A phenylalanine on an exposed strand, flanked by helices, marks the binding site on this target, a VapC family toxin of a type II toxin-antitoxin system from an unclassified Mesorhizobium. The binder is an 83-residue minibinder. All structures, and every gain, loss or unchanged result below, come from computation rather than measurement.

Target sequence: MGHFEISDLVYIVNACVTGRAAGRLVSMARAVEELRVLTGDFISPDEMVANELSAVALERGCSVLFDEQPGADILRAP

Starting binder: SSSKEVTVILRVGGRSYTIVVEKEDGKVRVIIYIDDDDPIEIDDPEEVIEELEKIIEEIEPELSEKQRRILRAIIRAVERLVQ

Computed backbone of the complex, before any changes:
């Protein structure tokens, strides 16, 4: 199935939901960070983490939000 | 009562994409809202996938690597749902 316990995935999906008339909306960027903090896993790739969370969110009837400020490539960051 | 509806909202760089997926008895209907444009209604899974790929190509250049990975994971989940 995946690298995370289903109970942890469900807990994070529910914890990151904002109420809406049409359904439950889960911010994926927030959910990814919260799952890493909950499990202590800062090694698994973001894509894998987001994939497992998105699958659970959609399966459970939650809607998914991706609301990001555009990230610049590394230009000459500090 | 046997239908499923999920919404994916993508907001990047002042653009807003809302993807509504309705699935009933294996039949899929997708409605895509881009900002205030007229909605795009698609009931062919191959067309949905093509449209999602166009959206990705449009917004990915503005995103960081981490943001791209999260976006791709979300879109893959939607593609699995429509197939």
């Amino acid at each position: 199935m995946g690298h995370f316990e289903i109970s942890d995935l469900v807990y994070i999906v529910n914890a990151c939901v904002t109420g809406r008339a049409a359904g439950r909306l889960v911010s994926m960027a927030r959910a990814v960070e919260e799952l890493r903090v909950l499990t202590g896993d800062f090694i698994s790739p973001d894509e894998m983490v987001a994939n497992e969370l998105s699958a659970v969110a959609l399966e459970r009837g939650c809607s998914v939000l991706f609301d990001e400020q555009p990230g610049a490539d590394i230009l000459r960051a500090p | 009562s046997s239908s499923k509806e999920v919404t994916v909202i993508l907001r990047v760089g002042g653009r807003s994409y809302t993807i509504v997926v309705e699935k009933e008895d294996g039949k899929v209907r997708v409605i895509i809202y881009i900002d205030d444009d007229d909605p795009i209604e698609i009931d062919d899974p191959e067309e949905v996938i093509e449209e999602l790929e166009k959206i990705i190509e449009e917004i990915e250049p503005e995103l960081s690597e981490k943001q791209r990975r999260i976006l791709r994971a979300i879109i893959r989940a939607v593609e699995r749902l429509v197939q």

The binder's first strand pairs with the target strand from Ser63 to Glu68, while its second helix lies across target Phe66 and the neighbouring helices. Mutations are always in the binder. Each mutant is built on the baseline, the best design so far, and compared with it.

The first mutant, p.Arg76Asn, replaces a second-helix arginine that forms a salt bridge with target Glu47. What it does, in the prediction, is leave binding as it was. The shorter, neutral asparagine only grazes Glu47, suggesting that the bridge is dispensable.

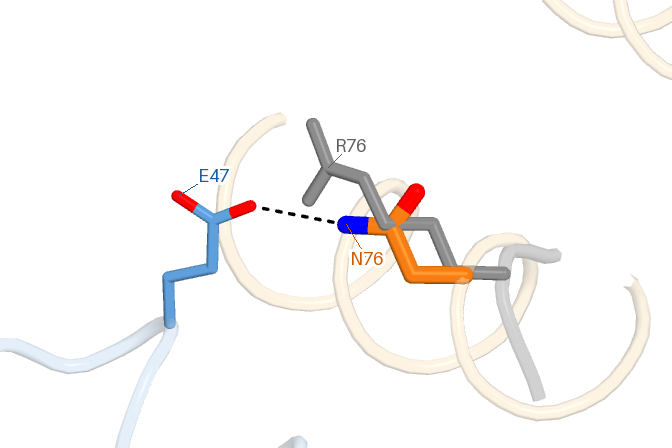
The p.Arg76Asn site beside target Glu47, with the old side chain gray, the new one orange and target residues blue. Throughout, dashed lines are the polar contacts of just the one model drawn; the text goes by what most predictions agree on, which may be fewer bonds.

In p.Thr7Ser/p.Arg11Ala/p.Arg72Leu/p.Ala77Phe, the first two positions hydrogen-bond along the target strand, with Arg11 also bridging to Asp67. On the binder's helix, Arg72 grazes target Glu47 and Ala77 rests on target Ser54. The computed binding call is a loss. No reliable pose emerges, so the cause cannot be traced to any one mutation.

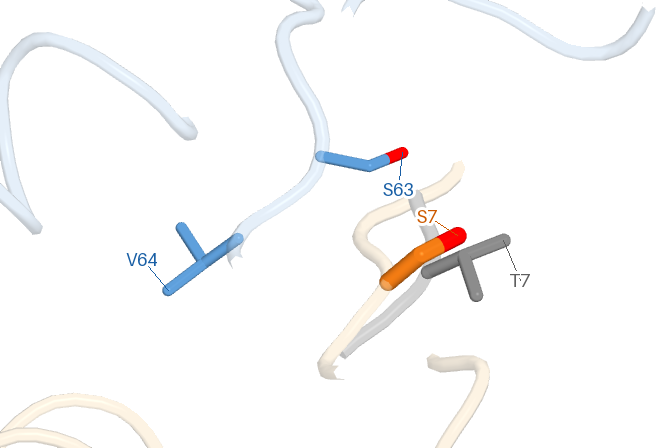
The p.Thr7Ser site with target Ser63 and Val64, the mutant overlaid on the earlier design's pose.

The mutation p.Glu62Gln alters a first-helix residue whose backbone bonds to target Gly71. This variant is predicted to be about as able to bind as the baseline. Glutamine keeps that bond, which needs no particular side chain, and adds contact with target Pro70.

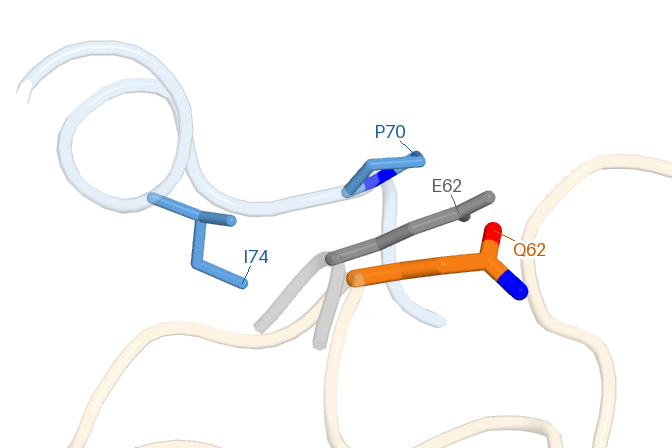
The p.Glu62Gln site with target Pro70 and Ile74.

In the second helix, p.Gln67Gly removes a side chain that hydrogen-bonds to target Glu68 and the backbone of target Gln69 and Gly71. Its modelled effect on binding is neutral. Glycine makes little contact and binder Glu62 loses its backbone bond, but binder Leu63 and Ser64 now engage target Glu68, which may compensate.

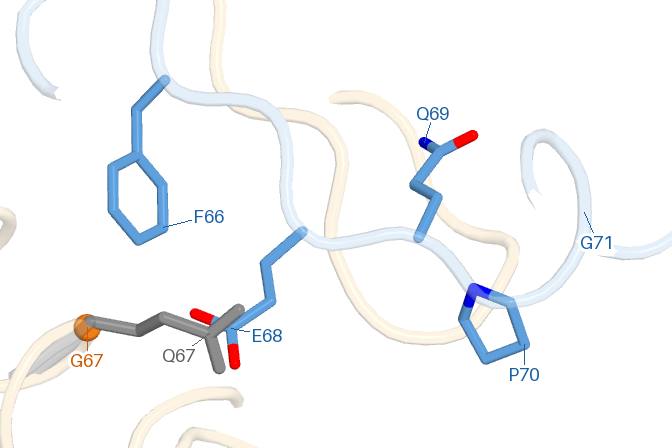
The p.Gln67Gly site with target Phe66 and Glu68 to Gly71.

The mutant p.Val6Ile/p.Val12His/p.Gly13Met/p.Ile74Asn changes valines that touch target Leu58 and Phe66, a loop glycine near target Glu68, and an isoleucine seated on target Met28, Val64 and Phe66. The predicted call is a large loss, with no dependable pose. Placing polar groups at positions 12 and 74, against hydrophobic surface, is a plausible but untested cause.

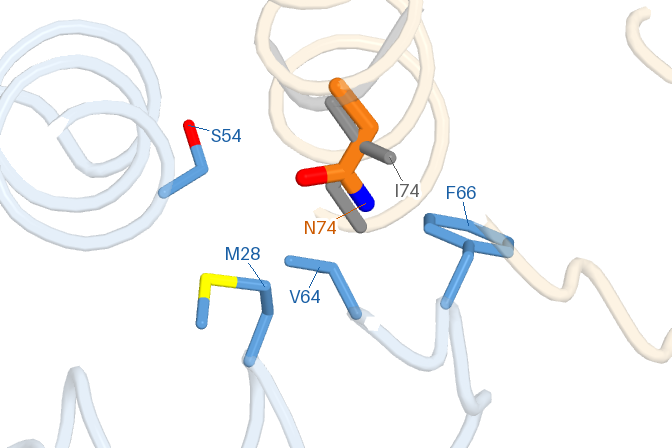
The p.Ile74Asn site with target Met28, Ser54, Val64 and Phe66.

The mutation p.Ile70Leu concerns a second-helix residue lying against target Met28, Ala29, Ala50 and Phe66. It is expected to leave the binder better able to bind, and it becomes the baseline. Leucine keeps all these partners except Ala50. Binder Ala73 gains a backbone bond to target Asn51, while binder Lys66 loses its contacts with target Glu33 and Asp46. Leucine branches farther from the backbone than isoleucine, which may suit both the helix and this hydrophobic patch.

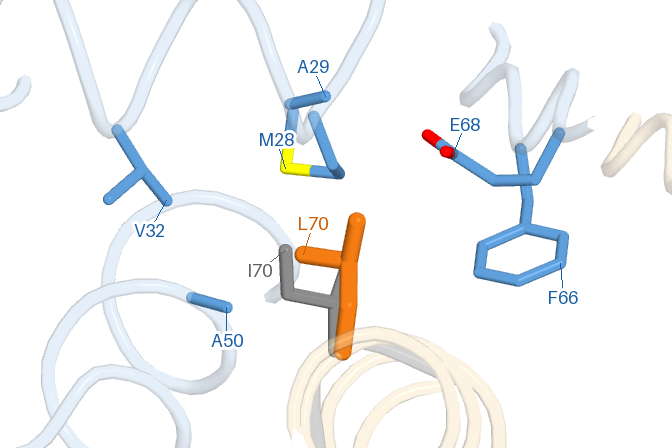
The p.Ile70Leu site with target Met28, Ala29, Ala50 and Phe66.

At the same position, p.Leu70Val shortens the side chain touching target Met28, Ala29 and Phe66. In the model it reduces binding, so leucine stays. Valine touches Ala50 and Phe66 but no longer reaches Met28 or Ala29, consistent with a need for leucine's length and shape.

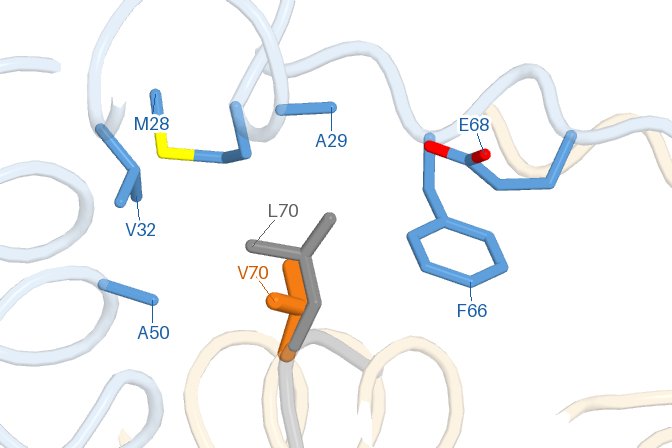
The p.Leu70Val site with target Met28, Ala29, Ala50 and Phe66.

The mutant p.Arg11Phe/p.Ala73Val/p.Arg76Thr/p.Ala77Leu replaces arginines bridging to target Asp67 and Glu47, and alanines facing the target helix at Glu47, Ala50, Asn51 and Ser54. The computed call is a loss. The pose shifts: Val73 and Leu77 meet target Phe66, binder Leu10 and Val12 leave it, and the strand pairing at positions 9 and 11 is disrupted. Added bulk between the helices may displace the binder, although no mutation is isolated.

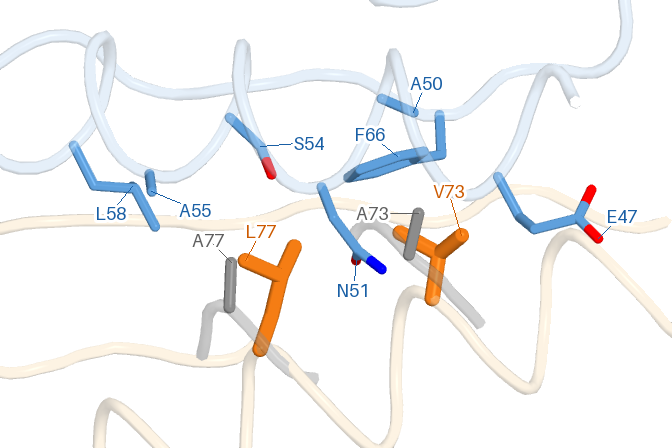
The p.Ala73Val and p.Ala77Leu sites with target Glu47, Ala50, Asn51, Ser54 and Phe66.

On the first strand, p.Thr7Arg changes a residue with backbone bonds to target Ser63 and Val64. The variant is predicted to bind about as well as the baseline. Arginine loses the Ser63 bond but keeps the pairing with Val64, so the main chain appears to matter more here than the side chain.

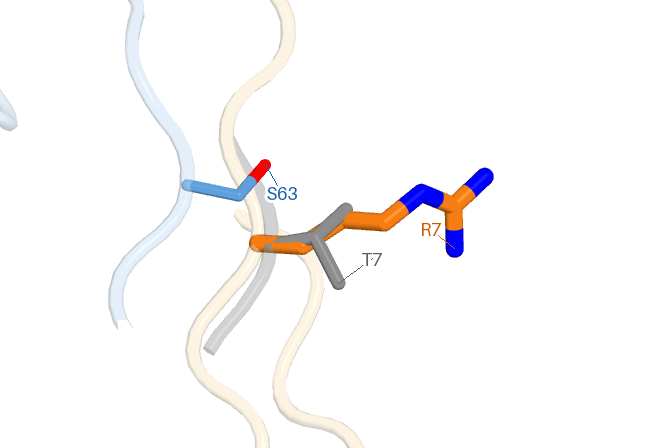
The p.Thr7Arg site with target Ser63.

In p.Val6Pro/p.Val12Gln/p.Gln67Glu/p.Ile74Phe, the original residues touch, respectively, target Leu58 and Gly61; Phe66; Glu68 and the following backbone; and Met28, Val64 and Phe66. Together the mutations sharply reduce modelled binding. Gln12 loses target Phe66, Phe74 trades Met28 for Ser54 and Leu58, and binder Arg11 loses a strand bond. Proline's poor fit to strands and the placement of an acid against target Glu68 could both contribute.

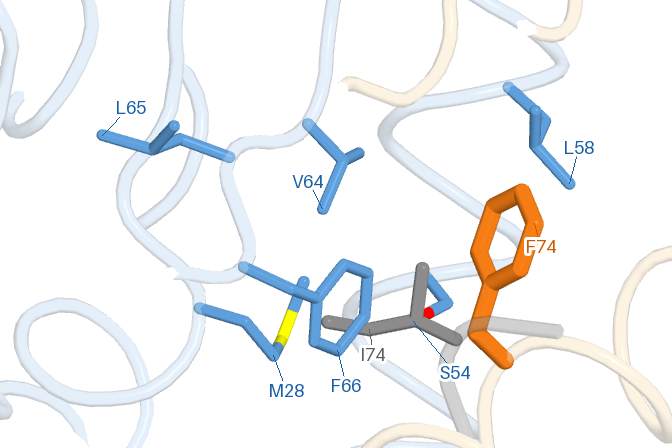
The p.Ile74Phe site with target Met28, Ser54, Leu58, Val64 and Phe66.

The mutation p.Val78Phe enlarges a second-helix residue that only skims target Leu58. The predicted call is no change. The ring makes no more contact than valine, so this position probably lies outside the working interface.

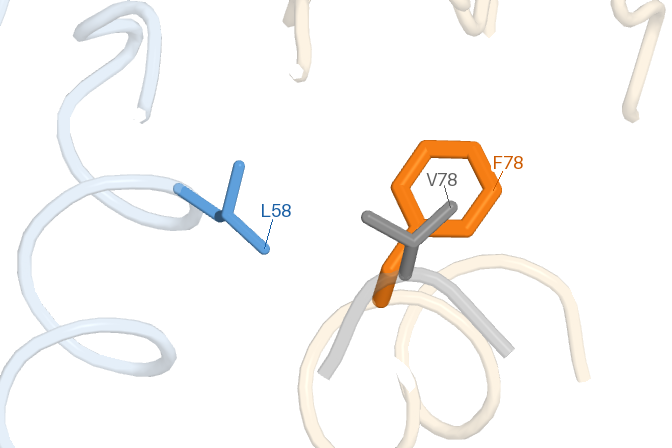
The p.Val78Phe site with target Leu58.

The mutation p.Ala73Gly removes a methyl group that sits against target Glu47, Ala50 and Asn51. The variant is predicted to be far better able to bind and becomes the baseline. Glycine retains only the backbone bond to Asn51. Elsewhere, binder Val8 gains target Leu58, and binder Val12 and Gly13 gain target Glu68, although binder Leu70 loses target Met28. Glycine usually destabilizes a helix, but here it may let two helices approach more closely and the strand settle.

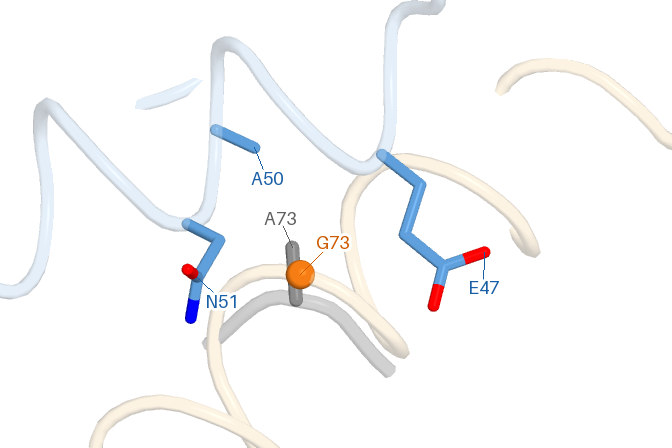
The p.Ala73Gly site with target Glu47, Ala50 and Asn51.

In p.Lys4Leu/p.Thr7Ala/p.Gly13Ser/p.Gln67Gly, Lys4 starts out bridging to target Glu59, Thr7 pairs with target Val64, Gly13 bonds to target Glu68, and Gln67 touches target Phe66 and Glu68. The combination boosts computed binding, and all four mutations are carried forward. Leu4, Ser13 and Gly67 make little contact, while Ala7 adds a backbone bond to target Ser63. Binder Ser64 again bonds to target Glu68, and binder Glu62 no longer sits near that like charge. Either may help, but p.Gln67Gly alone was neutral on an earlier baseline, and the credit cannot be assigned.

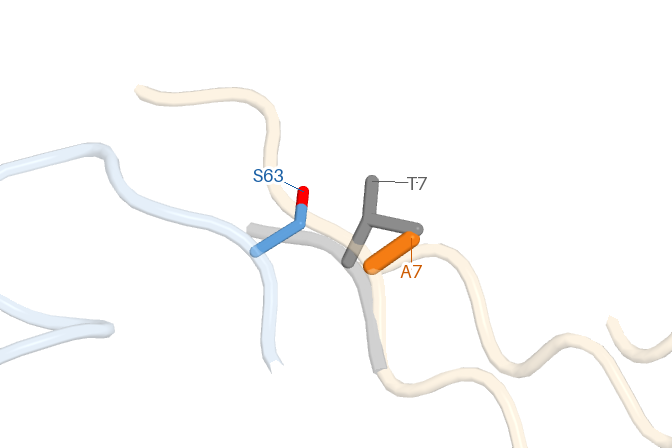
The p.Thr7Ala site with target Ser63.

The mutant p.Val8Leu/p.Ile9Met/p.Ile74Ser/p.Arg80Lys alters strand residues touching target Leu58 and Leu65, the isoleucine on target Met28, Val64 and Phe66, and an arginine bonded to target Asn51. The modelled call is a loss. Met9 preserves the pairing and Leu8 moves to target Val64, but Lys80 has no lasting contact and Ser74 swaps its hydrophobic partners for a bond to target Ser54. That lost packing is a likely, though unproven, cause.

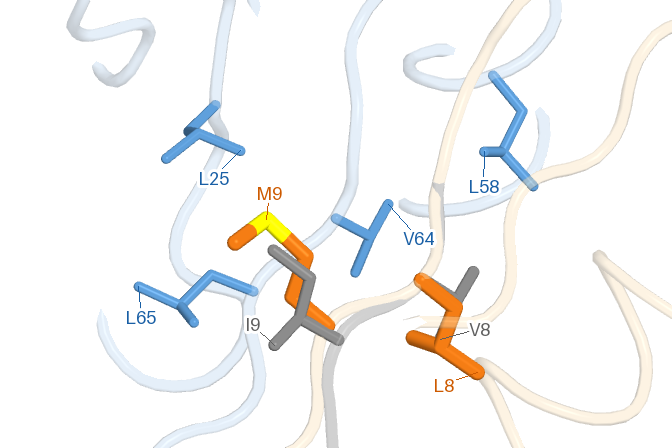
The p.Ile9Met and p.Val8Leu sites with target Leu25, Leu58, Val64 and Leu65.

The mutation p.Arg11Lys changes a strand residue that lies along target Leu65, Asp67 and Gln69 and pairs with Phe66 and Glu68. The variant is expected to be just as able to bind. Lysine keeps everything but the contact with target Gln69, suggesting that either long, basic side chain serves.

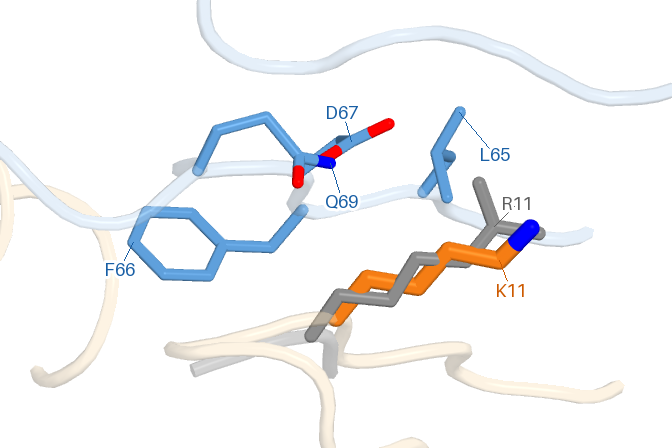
The p.Arg11Lys site with target Leu65, Phe66, Asp67 and Gln69.

In p.Arg15Tyr/p.Leu63Asp/p.Gly67Met/p.Gly73Ala, Arg15 has no stable target contact, Leu63 and, marginally, Gly67 touch target Phe66 and Glu68, and Gly73 bonds to target Asn51. The set greatly reduces predicted binding. The binder adopts a different pose, with Ala73 on target Phe66 and the other three residues disengaged. The result agrees with the earlier preference for glycine at 73, but an aspartate facing Phe66 and acidic Glu68 may also be costly.

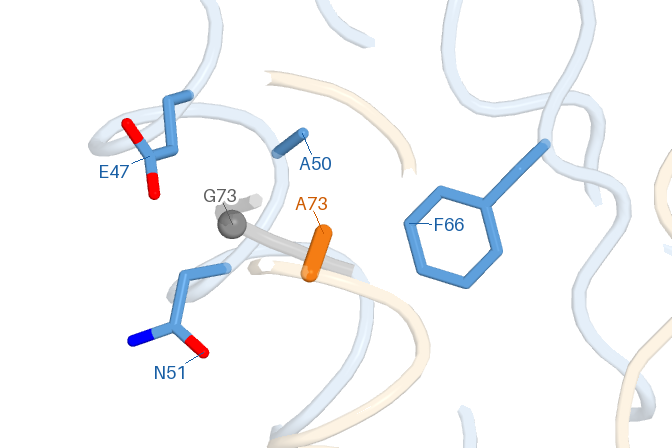
The p.Gly73Ala site with target Glu47, Ala50, Asn51 and Phe66.

The mutation p.Arg69Gln neutralizes a second-helix residue that lies against target Asp46 and Glu47 and bridges to the former. The computed call is no change. Glutamine keeps both contacts and bonds to the Asp46 backbone, apparently an adequate substitute for the charge pair.

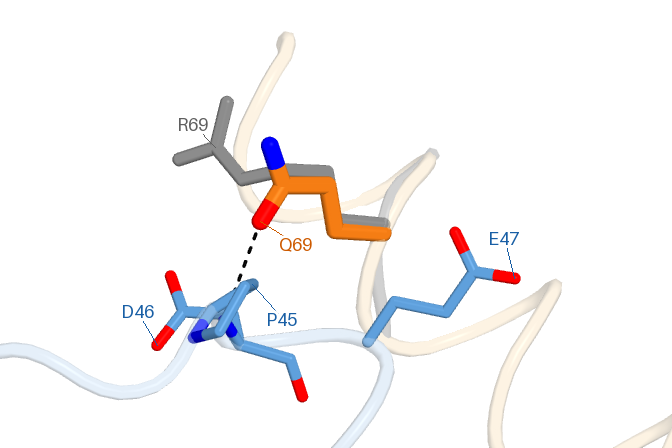
The p.Arg69Gln site with target Pro45, Asp46 and Glu47.

The mutation p.Ala77Glu lengthens a second-helix residue resting on target Ser54 and Ala55. The variant is predicted to bind about as well as the baseline. Glutamate keeps both contacts and binder Arg76 gains target Asn51, so this position seems to have room for a flexible side chain.

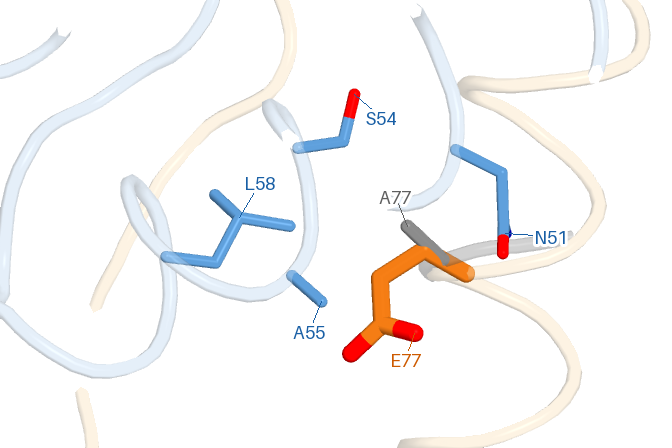
The p.Ala77Glu site with target Asn51, Ser54, Ala55 and Leu58.

The best design is p.Lys4Leu/p.Thr7Ala/p.Gly13Ser/p.Gln67Gly/p.Ile70Leu/p.Ala73Gly. Its interface is modelled with confidence, and its predicted binding is far better than that of the starting binder.

Final binder: SSSLEVAVILRVSGRSYTIVVEKEDGKVRVIIYIDDDDPIEIDDPEEVIEELEKIIEEIEPELSEKGRRLLRGIIRAVERLVQ

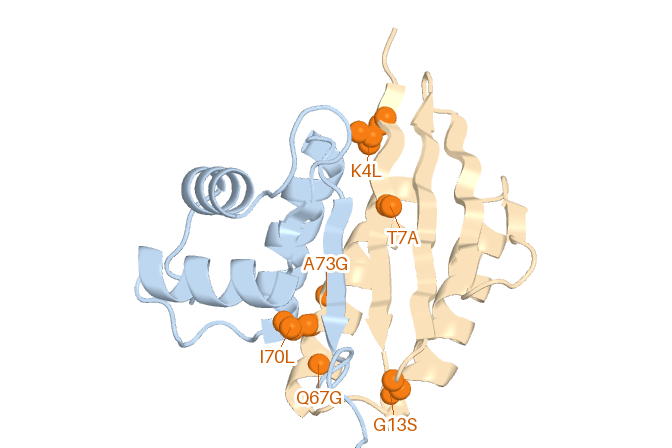
The whole final complex, with the target pale blue, the binder pale orange and side chains that differ from the start as orange spheres.

The predictions favor a binder that pairs backbone to backbone with target Val64, Phe66 and Glu68 through positions 7, 9 and 11, and surrounds Phe66 with hydrophobic side chains at 10, 12, 63, 70 and 74. Binder valines 6 and 8 cover target Leu58, and binder Ser64 bonds to target Glu68. The clearest preferences are for leucine at 70, over isoleucine or valine, and for glycine at 73, where the helices meet.

Individual charges at binder positions 62, 69 and 76 appear optional, and positions 7, 77 and 78 each accept a larger residue without predicted benefit. The predictions discourage bulk at 73 and shortening at 70. Less certainly, because these changes occur only in combination, they also discourage proline in the pairing strand, polar residues at 12, 63 or 74, and an aromatic ring at 74.